The target was an integral membrane protein from Dikarya, a group of fungi. Its binding site was a largely helical, hydrophobic surface, formed by the N-terminal helix and its neighbours and bordered by aromatic and polar side chains.

Target sequence: MPLSHSVVLRLAATAIATTSVGFGVNAILRPDHALTFFEFHPPTSVLDKQMVDSLMAIYGVRDIFMGAAIYAASYFGTRSTLGWILIAASGVAFADGFVCWTHGQGHWNHWGYAPMIAVAGSLLLGVFDRL

The starting design was a three-helix minibinder of 66 residues: SHDEADKILIKILAQFLADMIEKGILTLDIVKGTPKFFKEQTPAPDADDAADELLEQVKEALKARQ

Here is the predicted structure of the unmutated complex.
Amino acid sequence: MPLSHSVVLRLAATAIATTSVGFGVNAILRPDHALTFFEFHPPTSVLDKQMVDSLMAIYGVRDIFMGAAIYAASYFGTRSTLGWILIAASGVAFADGFVCWTHGQGHWNHWGYAPMIAVAGSLLLGVFDRL
Amino acid sequence: SHDEADKILIKILAQFLADMIEKGILTLDIVKGTPKFFKEQTPAPDADDAADELLEQVKEALKARQ
């Protein structure tokens, strides 16, 4: 059986999707905690905090969407659909790390996990089936 | 081989999930539910074995961090 057909890849997709939902819920319910993953300085005014909390909730809804999309691709889609969605998700994690890097810190909280997601997606696409 | 690749993937995934529990993103109860949902999607003996191995590796990763 080719590596692209390994059941472990679908298990990984389920775990990644669940984690994405977890990050989304955390950002909505605990925005100060979610900020620590980006290592941003906390806001200094009430008005700034209100705006940051709102942006974190909007961001969190998008993480929930990403998890839902991965679940849907895993359950209703093909291996190719799931693979490309995971590669796109790894791009999000890489971009998050890049944004953190432009502020000098926090990038490893994202770049540490992005390769795992990209490898899982690449395996689903059959890139390594000859191994 | 496939077997070696699968074992490596499960160990990496277990460390990832243990990290998420430590960060407060997931709970152990939610992590236990992840293999359960997976088994419903993938009805096969291989799926049962992979799910059981993942959960064991997560428990081992959490013990190592105490």
């Amino acid at each position: 059986m080719p590596l692209s057909h390994s059941v472990v890849l679908r298990l990984a997709a389920t775990a990644i999707a669940t984690t994405s939902v977890g990050f989304g819920v955390n950002a909505i319910l605990r925005p100060d905690h979610a900020l620590t993953f980006f290592e941003f300085h906390p806001p200094t005014s009430v008005l700034d905090k209100q705006m940051v909390d709102s942006l974190m909730a909007i961001y969190g809804v998008r993480d929930i969407f990403m998890g839902a999309a991965i679940y849907a691709a895993s359950y209703f889609g093909t291996r190719s659909t799931l693979g490309w969605i995971l590669i796109a998700a790894s791009g999000v994690a890489f971009a998050d790390g890049f944004v953190c890097w432009t502020h000098g810190q926090g990038h490893w909280n994202h770049w540490g996990y992005a390769p795992m997601i990209a490898v899982a997606g690449s395996l689903l696409l059959g890139v390594f089936d000859r191994l | 081989s496939h077997d070696e690749a699968d074992k490596i993937l499960i160990k990496i995934l277990a460390q990832f999930l243990a990290d998420m529990i430590e960060k407060g993103i997931l709970t152990l109860d939610i992590v236990k539910g992840t293999p359960k949902f997976f088994k419903e999607q993938t009805p096969a003996p291989d799926a049962d074995d992979a799910a059981d191995e993942l959960l064991e590796q997560v428990k081992e990763a959490l013990k190592a961090r105490q």

Binder helix 1 ran along the site, with L9 and I10 against target V8, L13 against target L11, A12 and A15, and F16 and M20 against target T19 and Y113. The following loop and helices 2 and 3 completed the interface. A script chose the substitutions, and each variant was built on and compared with the best design so far, termed the current lead. All structures and outcomes were computed, and none was checked by experiment.

The first variant, H2→N + Q15→N, ranked better than the starting design and became the current lead. Histidine had lain against target M1, P2 and L3 and hydrogen-bonded to the M1 backbone. The smaller asparagine kept that bond and the L3 contact, and its amide also bonded to the backbone of target P2. Binder position 15 made no stable contact in either form, but a contribution from it could not be excluded.

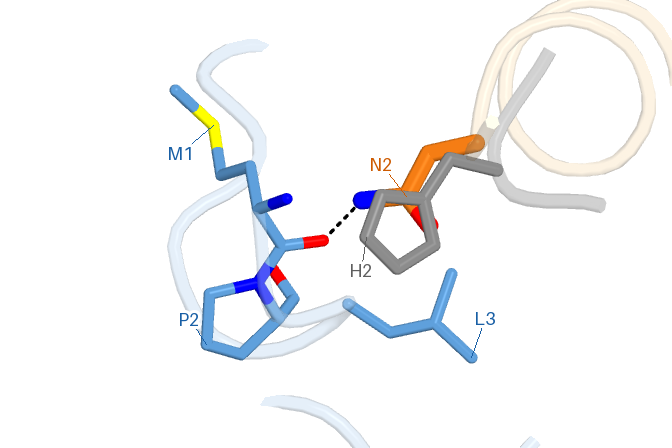
H2→N beside target M1, P2 and L3, with the old side chain in gray, the new one in orange and target residues in blue. In every panel, a dashed line is a polar contact in that particular model; the discussion ignores those that don't recur across predictions.

P35→L + Q41→A + D46→N improved predicted binding and was carried forward. In helix 2, position 35 still only grazed target L11 and position 41 still met target Y75, while N46 in helix 3 stayed against target V7. Elsewhere, binder T34 left target T14 and A15 to hydrogen-bond with T18, and binder T42 lost its bond to target R10. Leucine and alanine both favor helices, so a better-formed helix 2 may have contributed.

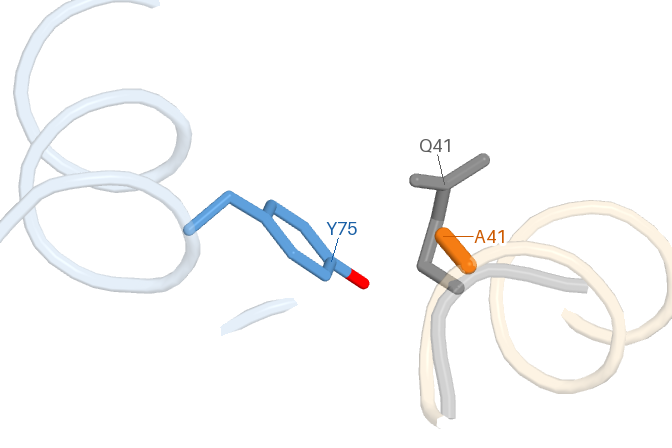
Q41→A next to target Y75.

With D6→Y + F37→Y, predicted affinity fell. Tyrosine at position 6 of helix 1 still touched target V8 but lacked the hydrogen bond that aspartate had made to target S6, whereas binder Y37 met target Y75 as phenylalanine had. The bonds from binder N2 to target M1 and from binder T34 to target T18 also disappeared. The bulky ring probably suited the serine less well than a short carboxylate did.

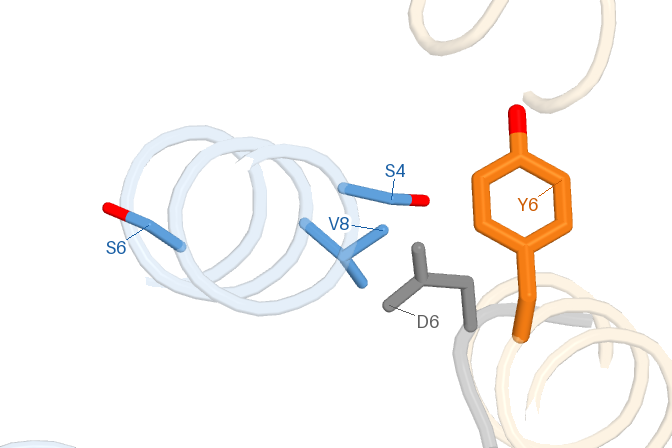
D6→Y with target S4, S6 and V8.

D6→N + L9→V + L13→I, all in helix 1, ranked worse than the current lead. Asparagine preserved the bond to target S6, but valine no longer reached target L123, and isoleucine kept target A12 while losing L11 and A15. Binder T34 also lost its bond to target T18. Side chains that branch next to the backbone may have covered this surface less well than leucine.

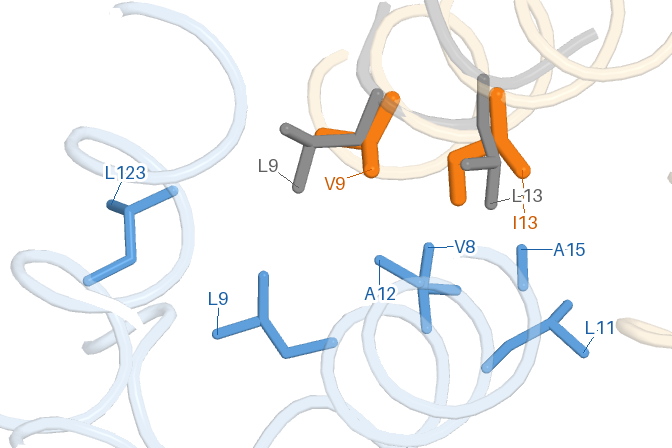
L13→I and L9→V among target V8, L11, A12, A15 and L123.

The pair K23→I + P45→F was predicted to be harmful. At the end of helix 1, isoleucine retained the contacts with target H33 and F37 and added target F23. In helix 3, phenylalanine reached target V7 and R10, where proline had made no lasting contact. Because the interface gained contacts, they did not explain the result.

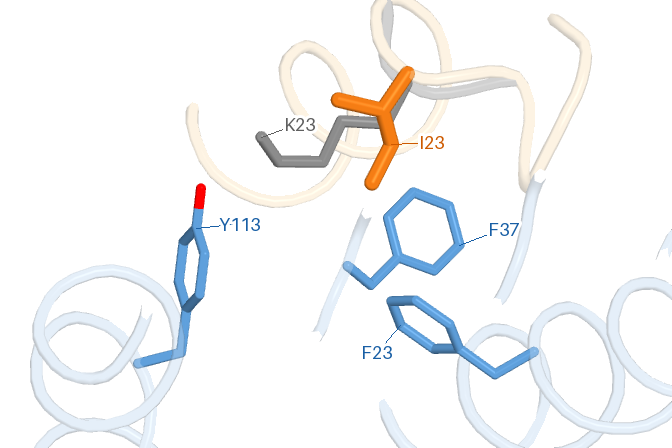
K23→I near target F23, F37 and Y113.

N2→H + A41→Q, which restored two starting residues, left predicted binding essentially unchanged, and the current lead was kept. Histidine again lay against target M1, P2 and L3 with the backbone bond to M1 intact, and glutamine met target Y75 as alanine had. Unless their effects cancelled, both positions accepted either residue.

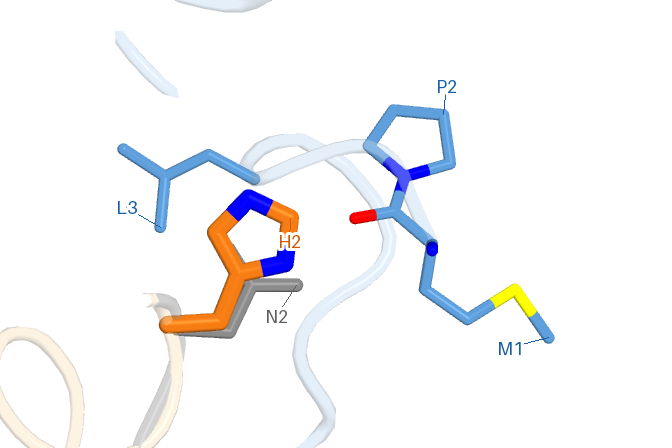
N2→H beside target M1, P2 and L3.

M20→L + I25→V + F37→M reduced predicted binding. Leucine at position 20 lost target Y113, valine in the loop lost target N26, and binder position 37 moved from target Y75 to Y71. All three replacements were hydrophobic, which suggested that reach and shape mattered here as well as nonpolar character.

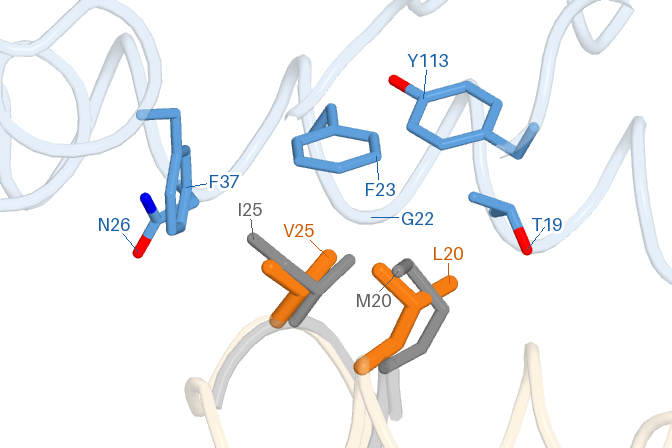
I25→V and M20→L with target T19, G22, F23, N26, F37 and Y113.

The variant N2→Q + D6→K + L17→I ranked worse. Glutamine kept the bond to the target M1 backbone and isoleucine stayed on target A15, but lysine made no bond to target S6. Binder L26 and T34 also lost their contact with target T19 and bond to target T18, respectively. One plausible cause was that the lysine side chain, unlike aspartate, cannot accept a hydrogen bond.

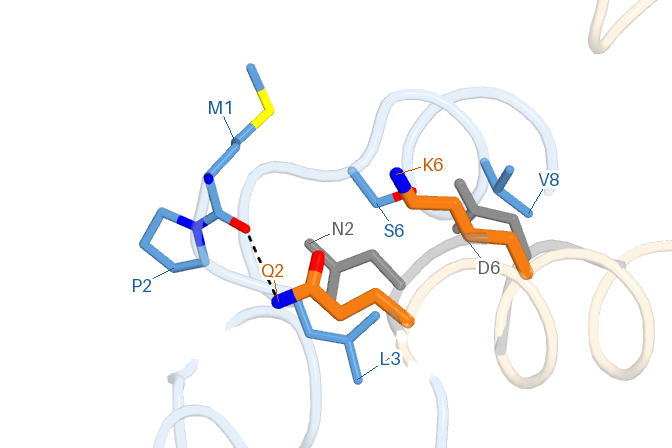
N2→Q and D6→K alongside target M1, P2, L3, S6 and V8.

On introducing L9→K + L13→D + A50→G, predicted affinity fell sharply. Position 9 lost target L123, position 13 lost target L11 and A15, and the hydrogen bonds from binder N2, D6 and T34 disappeared. Burying a carboxylate against nonpolar residues is costly, making aspartate a likely contributor. Glycine at position 50, which had only marginal contact with the target, may also have loosened helix 3.

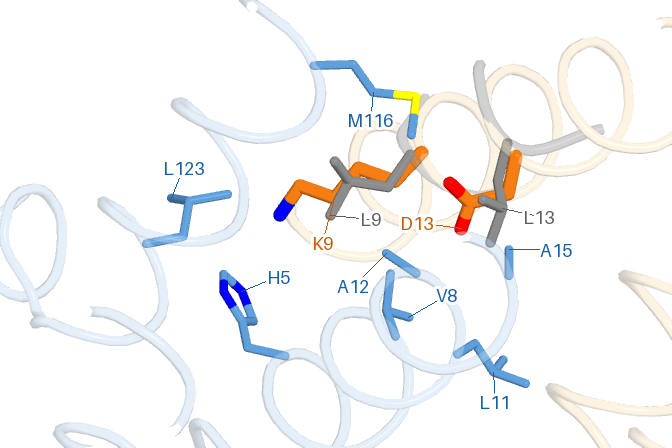
L13→D and L9→K facing target V8, L11, A12, A15 and L123.

N2→F + F16→H + A51→L ranked far worse. Position 2 lost its hold on target M1. Histidine retained target T19, Y113 and M116 and even hydrogen-bonded to T19, but placed a more polar ring in a mostly hydrophobic patch. Position 51 remained at the fringe of target L11, while binder F38 lost target V7 and L11 and binder F37 lost target Y75, perhaps because the larger leucine disturbed the binder's own packing.

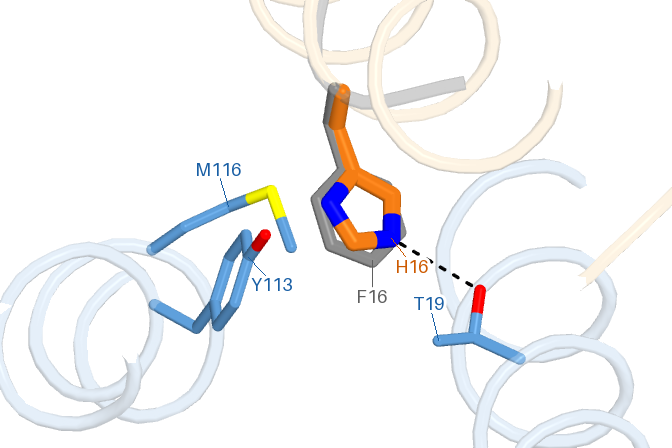
F16→H with target T19, Y113 and M116.

With K23→Y + L35→A + N46→D, predicted affinity rose, and this variant became the current lead. Lysine had touched target F37 and bonded through its own backbone to target H33. Tyrosine kept both interactions, settled against target F23 and H33, and added a bond to the H33 backbone, so a hydroxyl-bearing ring appeared well matched to this aromatic cluster. Binder A35 had no stable contact, D46 remained on target V7, and binder T42 regained its bond to target R10. The gain could not be assigned to tyrosine alone.

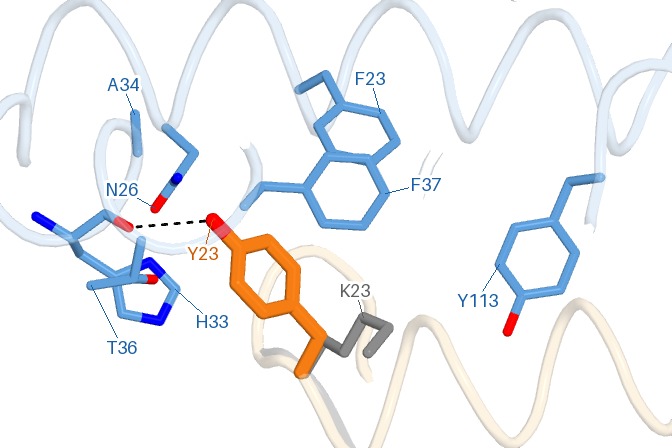
K23→Y among target F23, H33, T36 and F37.

L9→Q + L13→F + A41→V was predicted to be harmless, but offered no clear gain and was not retained. Glutamine only brushed target V8 and L123, and valine stayed on target Y75. Phenylalanine kept target A12 and exchanged L11 and A15 for I16 and M116. This new hydrophobic packing may have offset the looser fit at position 9.

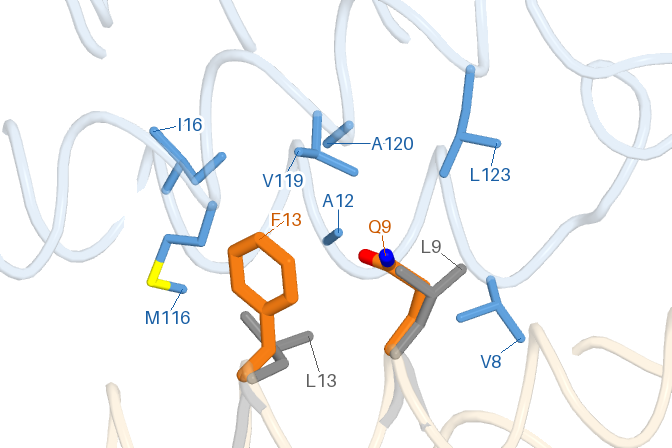
L13→F and L9→Q near target V8, A12, I16, M116 and L123.

T42→E + A51→Y greatly reduced predicted binding. In the loop after helix 2, glutamate replaced the hydrogen bond to target R10 with a salt bridge, while tyrosine, like alanine, scarcely met target L11. Binder L26 lost target T19, and binder F37 lost target Y75. The contacts hardly accounted for so large a drop, but both enlargements of A51 had accompanied one, suggesting crowding within the binder.

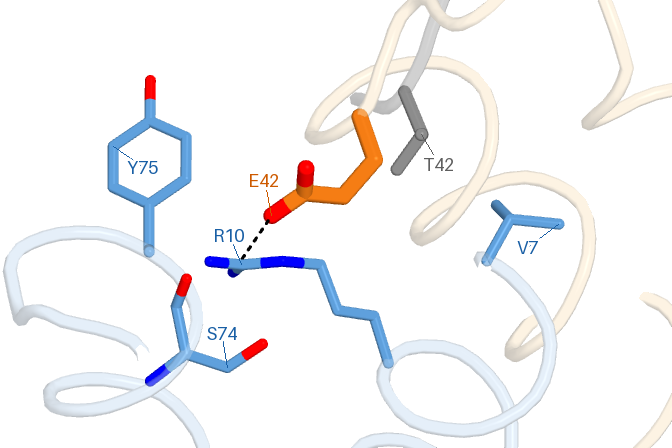
T42→E with target V7, R10, S74 and Y75.

D19→S + Y23→G + A41→Q ranked worse than the current lead. Serine still hydrogen-bonded to target Y113 but no longer lay against it, and glycine retained only the backbone bond to target H33. Glutamine stayed on target Y75 and had been tolerated earlier, so lost packing at the end of helix 1, perhaps with the flexibility of glycine, was the likelier cause.

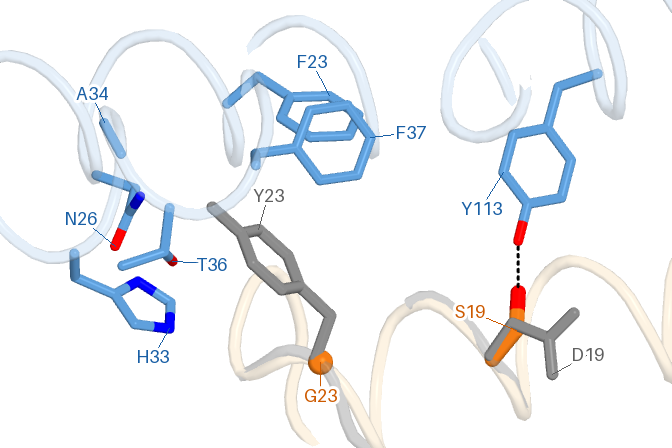
Y23→G and D19→S beside target F23, H33, F37 and Y113.

After N2→S + T34→V + A41→K, predicted binding was about the same, and the current lead stood. Serine lost the bond to target M1, and lysine remained against target Y75. Valine, similar in shape to threonine but without its hydroxyl, gave up the bond to target T18 and rested against T14, A15 and T18. Nonpolar packing may thus have stood in for hydrogen bonding.

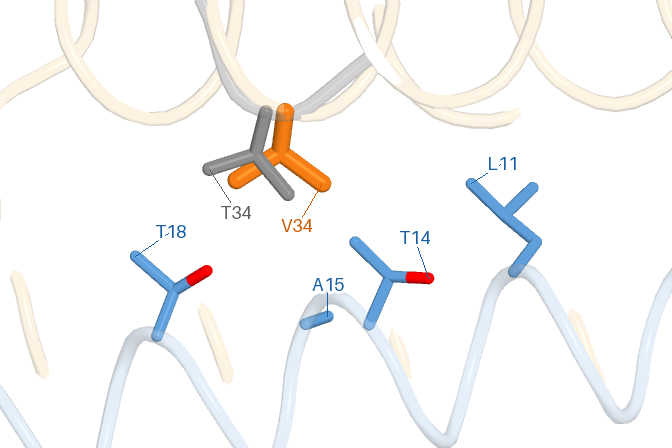
T34→V facing target L11, T14, A15 and T18.

N2→S + A47→N was predicted to be harmful. Serine again lost the bond to target M1, while asparagine in helix 3 came closer to target V7 than alanine had. Binder F38 lost that same valine, and the side chains of binder T42 and Y23 lost their bonds to target R10 and H33. Since serine had been tolerated in the preceding variant, suspicion fell on the larger, polar residue at position 47.

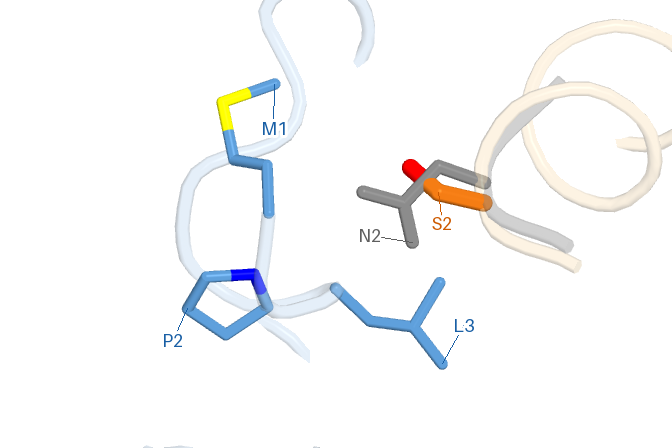
N2→S next to target M1, P2 and L3.

D6→E + Y23→K + F37→L lowered predicted affinity. Glutamate preserved the bond to target S6, but lysine gave up the ring's contacts with target F23 and H33 and its bond to the H33 backbone. Leucine at binder position 37 failed to reach target Y75. Removal of the aromatic side chains was the most plausible explanation.

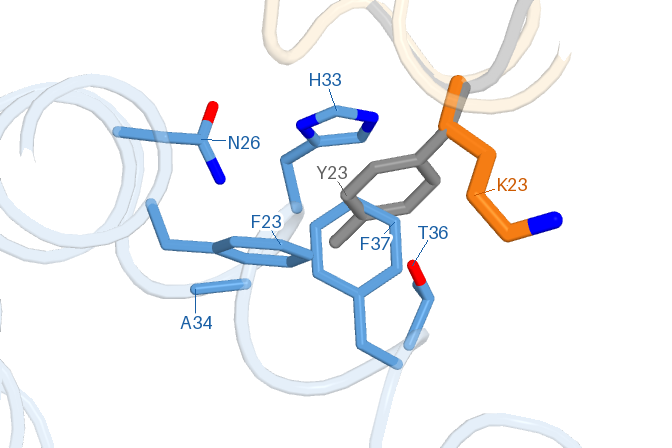
Y23→K among target F23, N26, H33 and F37.

I10→K + F16→K + T34→V ranked far worse. Binder K10 stayed on target V8, while K16 lost target T19, kept Y113 and M116, and bonded to the backbone of target G112. Valine touched only target T18, and binder L9 and L13 lost target L123 and L11, respectively. As valine had been tolerated before, the penalty probably came from placing charges on the hydrophobic face of helix 1.

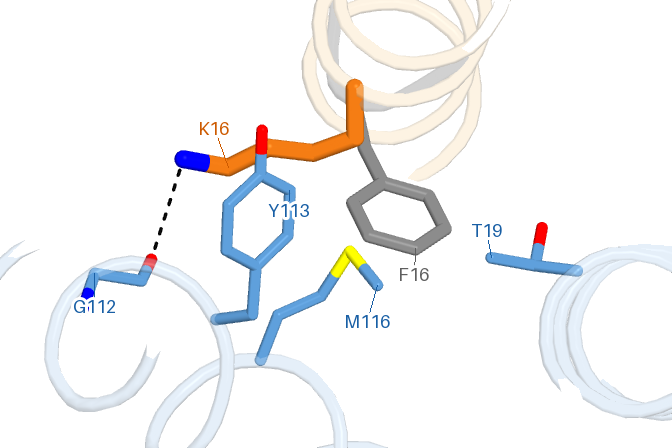
F16→K with target T19, G112, Y113 and M116.

The best design overall was therefore the one produced by K23→Y + L35→A + N46→D. It differed from the start by H2→N + Q15→N + K23→Y + P35→A + Q41→A, ranked far better than the starting design, and had a confidently predicted interface.

Final sequence: SNDEADKILIKILANFLADMIEYGILTLDIVKGTAKFFKEATPAPDADDAADELLEQVKEALKARQ

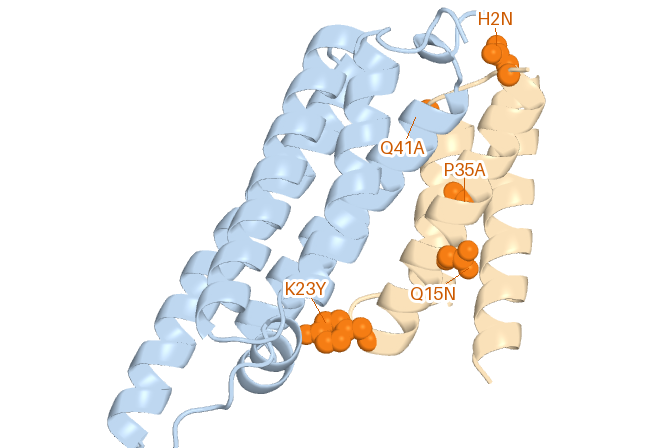
The final complex, with the target in pale blue, the binder in pale orange and the side chains that differ from the start as orange spheres.

Although no substitution was tested alone, the predictions favored a continuous hydrophobic face on binder helix 1, with L9, I10, L13, F16 and M20 covering the target from V8 to F23 and reaching target Y113, M116 and L123. Position 13 accommodated leucine or phenylalanine. At the ends of this face, they favored a hydrogen-bond acceptor such as D6 opposite target S6, and tyrosine at position 23 among target F23, H33 and F37. Large nonpolar side chains extended the interface, with binder I25 against target G22, F23 and N26, binder F37 against target Y75, and binder F38 against target V7, R10 and L11. Binder positions 2, 34 and 41 were more permissive. The predictions argued against charged residues on the hydrophobic face, smaller side chains at binder positions 23, 25 and 37, and larger ones in place of binder A47 and especially A51. An added hydrogen bond or salt bridge did not ensure better predicted binding when packing was lost elsewhere.